# Mutating an antibody Fv against an ArsR/SmtB transcription factor

The binder covered a surface of helices, loops and a little strand on an ArsR/SmtB family transcription factor from Neorhizobium galegae, where charged side chains lay alongside nonpolar ones.

Target sequence: MTREFTFNAEKALARLELMSHPARYQVLEMVSGRELDVKTLVAAVGLKQSALSQHLKKLRDAGLVETRRDRQTIFYSCRDEAVGKILKTLSSLRSLRRIRS

Starting Fv: VH: DVQLQESGPSLVKPSQTLSLTCSVTGDSITRHESSWIRKFPGNRLEYMGYVDSKTEDYYNPSLKSRISITRDTSKNQYYLDLNSVTTEDTATYYCANGIPDYWGQGTLVTVSA VL: DIVLTQSPATLSVTPGNSVSLSCRASQSVSNFLHWYQQKSHESPRLLIKFASVLESGIPSRFSGSGSGTDFTLSINSVETEDFGMYFCQQDRYSPYTFGGGTKLEIK

Backbone model:
Amino acid sequence: MTREFTFNAEKALARLELMSHPARYQVLEMVSGRELDVKTLVAAVGLKQSALSQHLKKLRDAGLVETRRDRQTIFYSCRDEAVGKILKTLSSLRSLRRIRS
Amino acid sequence: DVQLQESGPSLVKPSQTLSLTCSVTGDSITRHESSWIRKFPGNRLEYMGYVDSKTEDYYNPSLKSRISITRDTSKNQYYLDLNSVTTEDTATYYCANGIPDYWGQGTLVTVSA
Amino acid sequence: DIVLTQSPATLSVTPGNSVSLSCRASQSVSNFLHWYQQKSHESPRLLIKFASVLESGIPSRFSGSGSGTDFTLSINSVETEDFGMYFCQQDRYSPYTFGGGTKLEIK
């Protein structure tokens, strides 16, 4: 039986590259732990729908989000556990502050 | 459409475990994060945590050593267990879904000797 | 922890008039701020999500604005059914926190 590593640096780097764009990062933050429809994403992100659709496509194609259709409504949710862990880690960090003199 | 209802004891003694059930109708609990929120006397709300089938769970750090949220998909129910309660855990407990956009009716739990 | 400060604590208004409720965050939460209404003996109800997105089924007299640290819930032409408690909530940073609430009451 061949031992396999569970970590893949190439996959990890691809994930980070997708997350680095401000719009995609915001989408992932919004759908982490919840399911949101496209109308809500468009309204909250503040991009034109066509621009947001291109970002959503990149996230879907990479498997970081998934969709569900309910009648005429499409819902997005985060599919990737590693993205969830990264987001929680980043959200626990604090911004550097000026040191008071 | 989607309805949530809390059930469980209204009185719990200090040091015991508070256990509540949320019964969900109108949709599957696997479609939504399953959360608990509580309201203390004096109108202070606290987000306790959620579990989700697709991403990592969330627990409020102040409760992380005492809280557990679990699900039973066959019954479409999820549960809160809060260990080692004190009188400071007296509150109205809500189960909730989404942002949350859906809330249960709430159940008052009093922790008293 | 991010503190959400709601003001005023109590707001008295005659039905038909318009009001604005304030929520100020101790540090930026971007647009990850949500508004809830809670009437006596009822559960909270989501009004506004992500600072400005009206929840389905909520009357259009409710609106939200702001981003970062300063947020406003506006109610145009307050109706008698609008009296109660209003809470803001952020879920950008752990721990997720609520504001202390504003009580909207009849003048």

Residues were numbered sequentially along each chain; binder residues are marked heavy or light, and the rest belong to the target. All structures and outcomes were computed rather than measured, with each mutation judged by how a structure prediction model rated the interface.

## Heavy R31E

Heavy R31, in CDR-H1, lay against target R68 despite their shared positive charge. With glutamate in its place, predicted affinity fell sharply. No reliable pose emerged to explain why a seemingly complementary charge fared so poorly, and the starting design remained the running best.

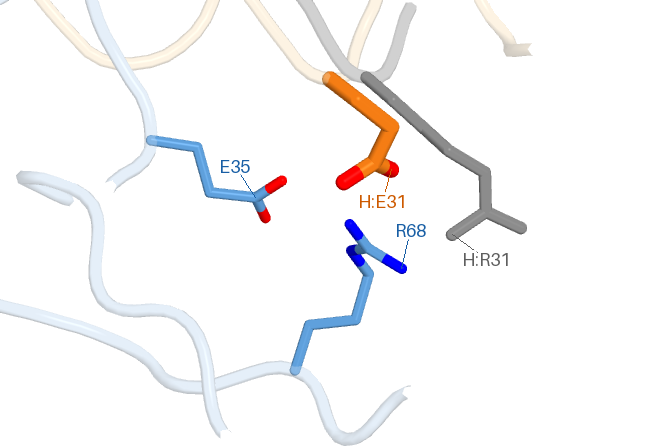
Heavy R31E near target E35 and R68, with the old side chain gray, the new one orange and target residues blue. The close-ups each come from a single predicted structure, whose polar contacts are dashed; only those that persist from model to model count as bonds in the text.

## Heavy Y50E and D52F

Both mutations replaced CDR-H2 residues that rested on target G33. The modelled interaction became far weaker, and the pair was dropped. The Fv could not be placed with confidence; a relocated charge or a bulky new ring may have suited this close approach to the target loop poorly.

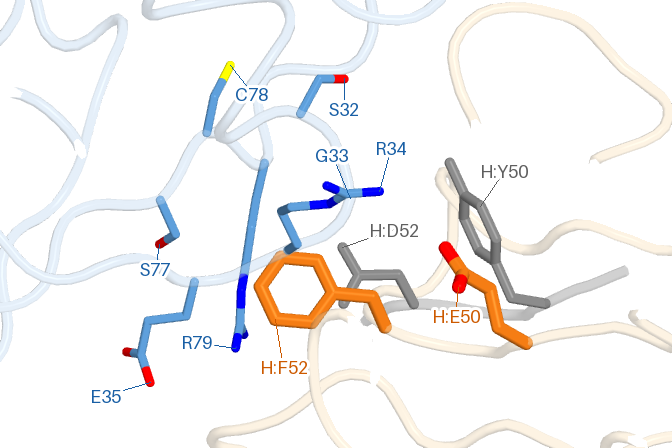
Heavy Y50E and D52F by target S32 to E35 and S77 to R79.

## Light K49S and Y93S

Serines replaced framework residue light K49, which hydrogen-bonded to and packed against target T40, and light Y93, which touched S91. This candidate was far inferior by the score and was discarded. Its pose was uncertain, but serine was plausibly too short to preserve those contacts.

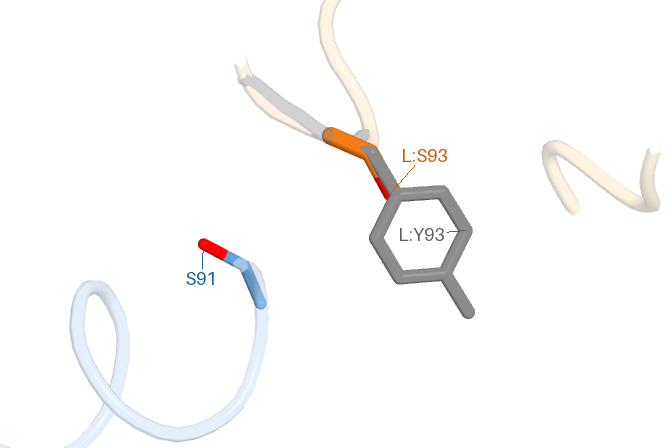
Light Y93S beside target S91.

## Heavy E33Y

Heavy E33, packed against target G33 and R34, became tyrosine. Predicted affinity rose, making this the running best. The tyrosine lay on G33 and hydrogen-bonded to its backbone, while target R79 gained a salt bridge with heavy D52 and a hydrogen bond to the backbone of heavy R31. Glycine leaves the main chain accessible, which probably suited a flat ring with a polar tip.

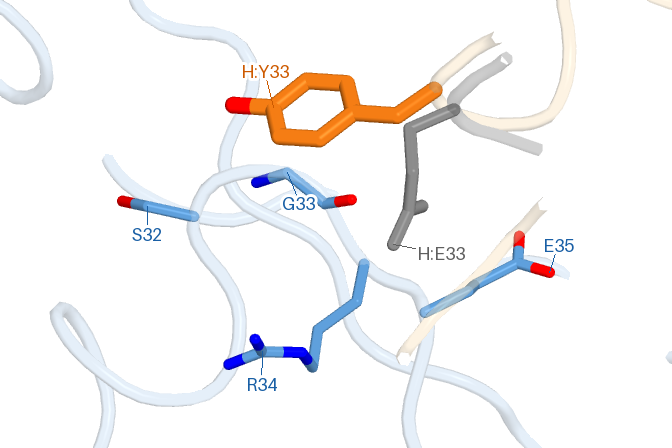
Heavy E33Y with target S32, G33, R34 and E35.

## Light F32W and F50W

Two phenylalanines became tryptophans: light F32, which sat on target E29 and M30, and light F50, which contacted M30, R34, L36, T40 and A44. The pair was predicted to diminish binding greatly and was not kept. No dependable complex resulted, perhaps because one or both larger rings lacked room.

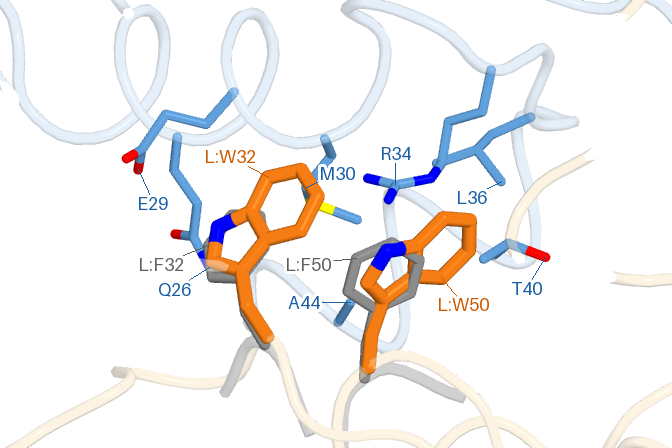
Light F32W and F50W around target E29, M30, L36, T40 and A44.

## Heavy R31K and light Y93N

In the running best, heavy R31 touched target R68 and bonded through its backbone to R79; light Y93 touched S91 and R94, hydrogen-bonding to the latter. Mutating both left predicted affinity about level, and neither was retained. Lysine still reached R68, whereas asparagine only grazed S91, R94 and S95, suggesting that the tyrosine's contacts were dispensable.

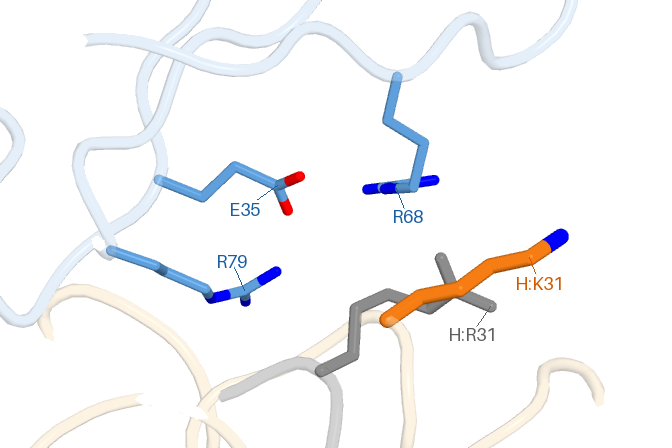
Heavy R31K near target E35, R68 and R79.

## Heavy I99L and light Y93F

This candidate altered heavy I99, a CDR-H3 residue that brushed target R34 and L36, and removed the hydroxyl from light Y93, beside S91 and R94. The modelled interaction scarcely changed, so the running best stood. Leucine skimmed R34, phenylalanine kept the packing without the hydrogen bond, and heavy D52 gained packing against R79. The lost bond apparently mattered little.

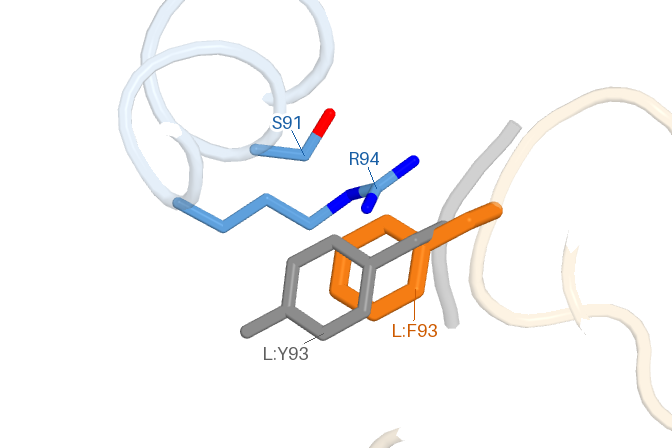
Light Y93F with target S91 and R94.

## Heavy R31N and light F32Y

Asparagine replaced heavy R31, next to target R68 and R79, and tyrosine replaced light F32, on E29 and M30. Together they were expected to reduce affinity severely and were set aside. Without a trustworthy pose, this candidate alone could not show which mutation was responsible.

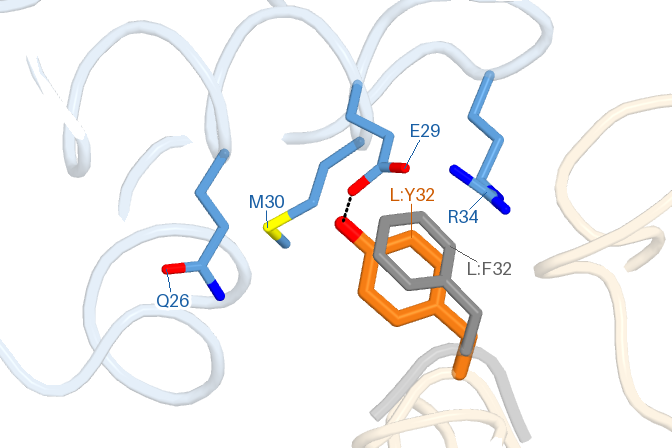
Light F32Y among target Q26, E29, M30 and R34.

## Heavy D52S and light F50L

Before these mutations, heavy D52 formed a salt bridge with target R79, and light F50 covered the patch around M30 and L36. Predicted affinity dropped steeply, leaving the running best in place. Loss of the charge pair, the broad ring or both could have been the cause, though the pose was too uncertain to tell.

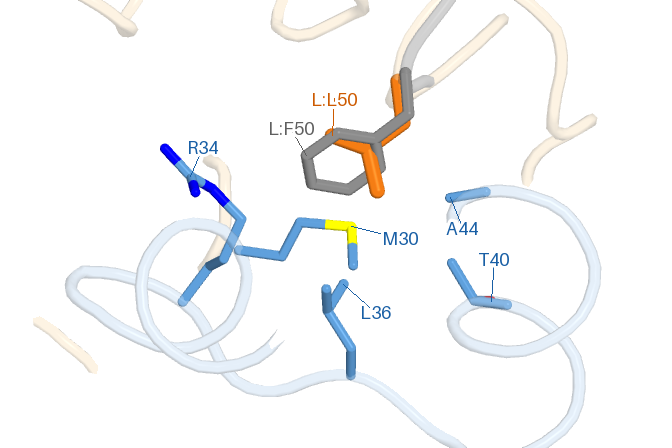
Light F50L facing target M30, R34, L36, T40 and A44.

## Heavy K54R and light Y93F

Heavy K54, salt-bridged to target E66 and touching R79, became arginine, while light Y93, on S91 and R94, became phenylalanine. The candidate proved superior by the score, and both mutations were carried forward. Arginine kept both contacts despite the like charge of R79; phenylalanine only brushed S91. The earlier level result with light Y93F pointed tentatively to the arginine, but the contacts offered no clear explanation.

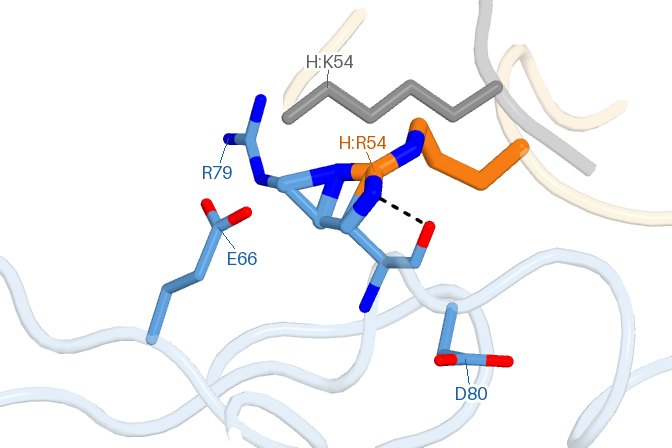
Heavy K54R with target E66, R79 and D80.

## Light F32Y

This time the only change was a hydroxyl added to light F32, the CDR-L1 ring against target E29 and M30. The modelled interaction weakened drastically, and phenylalanine stayed. No convincing pose was found; the hydroxyl may have been crowded or buried without a partner. This mutation could by itself have accounted for the earlier loss alongside heavy R31N.

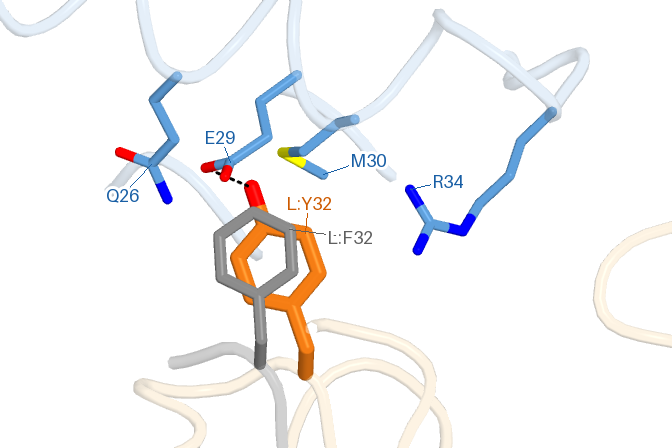
Light F32Y beside target Q26, E29, M30 and R34.

## Heavy D101E

Heavy D101, in CDR-H3, had no persistent contact with the target. Lengthening it to glutamate made essentially no difference to predicted affinity, and it was not adopted. The new side chain also found no steady partner, probably explaining the indifference.

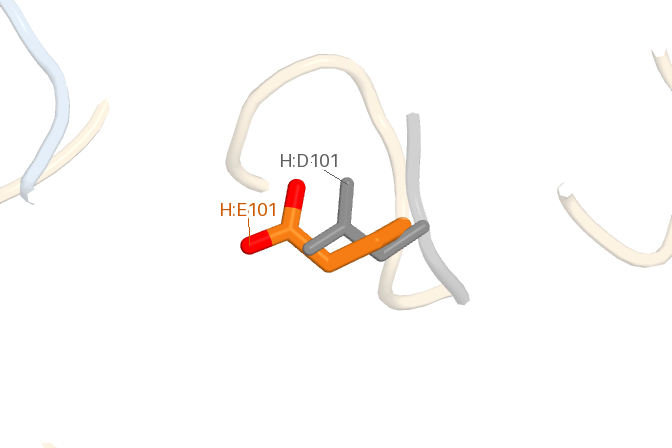
Heavy D101E, with no target residue close enough to draw.

## Heavy H32N and E56N

Asparagines replaced heavy H32, which grazed target E35, and heavy E56, which formed a salt bridge with K88. The pair was predicted to boost binding greatly and entered the running best. Heavy N32 packed on R34, while heavy N56 had no lasting contact. Heavy S53 gained hydrogen bonds to the G33 backbone and to R79, and heavy R54 lost its bridge to E66. The heavy loops seemed to have resettled, trading salt bridges for backbone bonds, although neither mutation was tested alone.

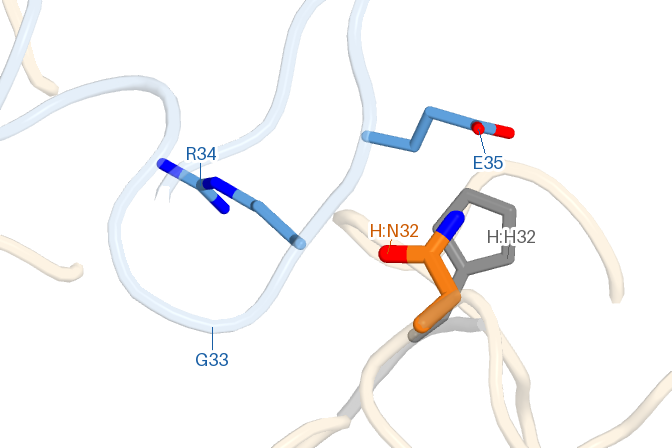
Heavy H32N next to target G33, R34 and E35.

## Light K49L and F50N

Leucine replaced light K49, the hydrogen-bond partner of target T40, and asparagine replaced light F50, on M30, L36, T40 and A44. Predicted affinity fell a long way, and both were rejected. The binding geometry was unresolved, but leucine's side chain cannot hydrogen-bond, and asparagine was likely a poor cover for a largely nonpolar patch.

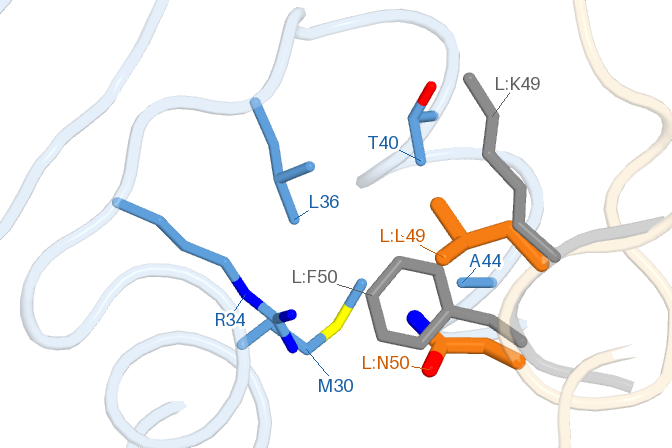
Light K49L and F50N near target M30, L36, T40 and A44.

## Heavy T55G and light R92K

Heavy T55, by now without a stable target contact, became glycine, and light R92, salt-bridged to E29, became lysine. The modelled interaction grew stronger, and both were kept. Lysine preserved the bridge, while new hydrogen bonds ran from heavy N32 to the E35 backbone and from heavy R54 to the backbones of C78 and R79. Glycine may have let CDR-H2 settle closer, but its contribution was not isolated.

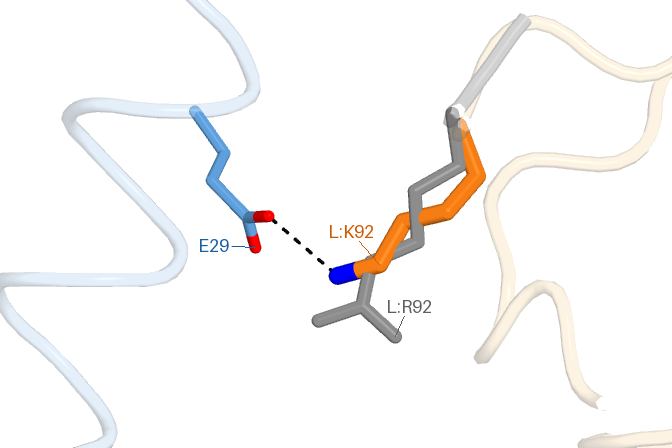
Light R92K opposite target E29.

## Light F50P

Proline replaced light F50, the CDR-L2 ring spanning target M30, L36, T40 and A44. The candidate was markedly inferior by the score and was abandoned. Proline reached only T40, and light V53 lost A43 and A44. New contacts from light F32 to Q26 and light K49 to D37 apparently could not compensate for uncovering the nonpolar patch.

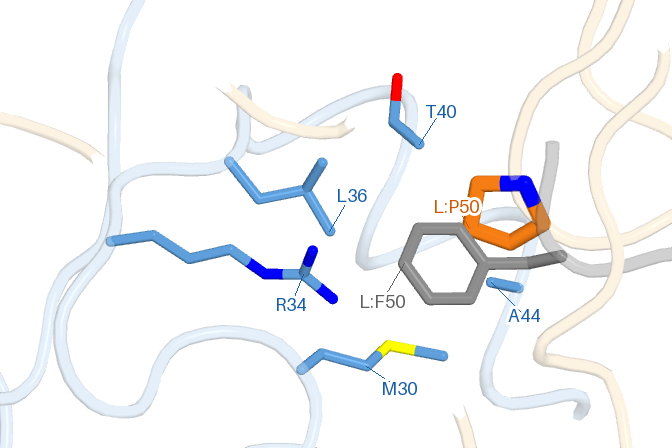
Light F50P with target M30, R34, L36, T40 and A44.

## The final design and what the predictions favor

The best design carried heavy H32N, E33Y, K54R, T55G and E56N with light R92K and Y93F. Its interface was confidently modelled, and its predicted affinity was far above that of the start.

Final Fv: VH: DVQLQESGPSLVKPSQTLSLTCSVTGDSITRNYSSWIRKFPGNRLEYMGYVDSRGNDYYNPSLKSRISITRDTSKNQYYLDLNSVTTEDTATYYCANGIPDYWGQGTLVTVSA VL: DIVLTQSPATLSVTPGNSVSLSCRASQSVSNFLHWYQQKSHESPRLLIKFASVLESGIPSRFSGSGSGTDFTLSINSVETEDFGMYFCQQDKFSPYTFGGGTKLEIK

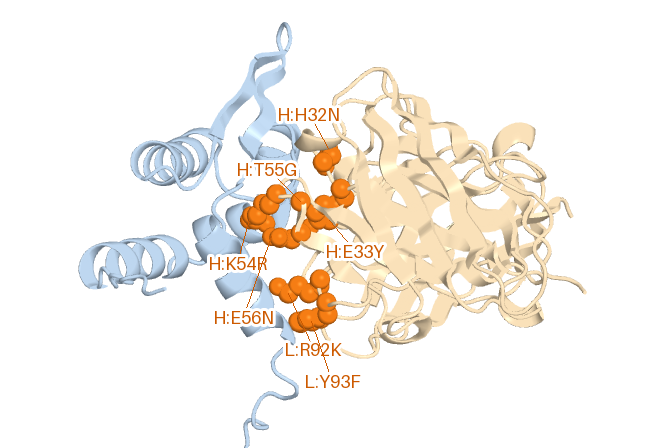
The whole final complex, with the target pale blue, the binder pale orange and side chains that differ from the start as orange spheres.

On the light chain, the predictions favor phenylalanines at 32 and 50, covering target M30 and its neighbours. Around them, the best model retained light K49 on T40, light D91 paired with R34, and a positive residue at light 92 for E29.

On the heavy chain, they favor hydrogen bonds to the target's exposed loop backbone: tyrosine at 33, asparagine at 32 and serine at 53 along S32 to E35, and arginine at 54, followed by glycine, along C78 to D80. Only the tyrosine's benefit was isolated.

Light 93 tolerated asparagine or phenylalanine, and heavy 99 and 101 accepted conservative changes. The predictions argue most directly against glutamate at heavy 31, tyrosine at light 32 and proline at light 50. Paired mutations also suggest caution about enlarging the two light-chain rings or replacing light K49, light F50, heavy Y50 or heavy D52.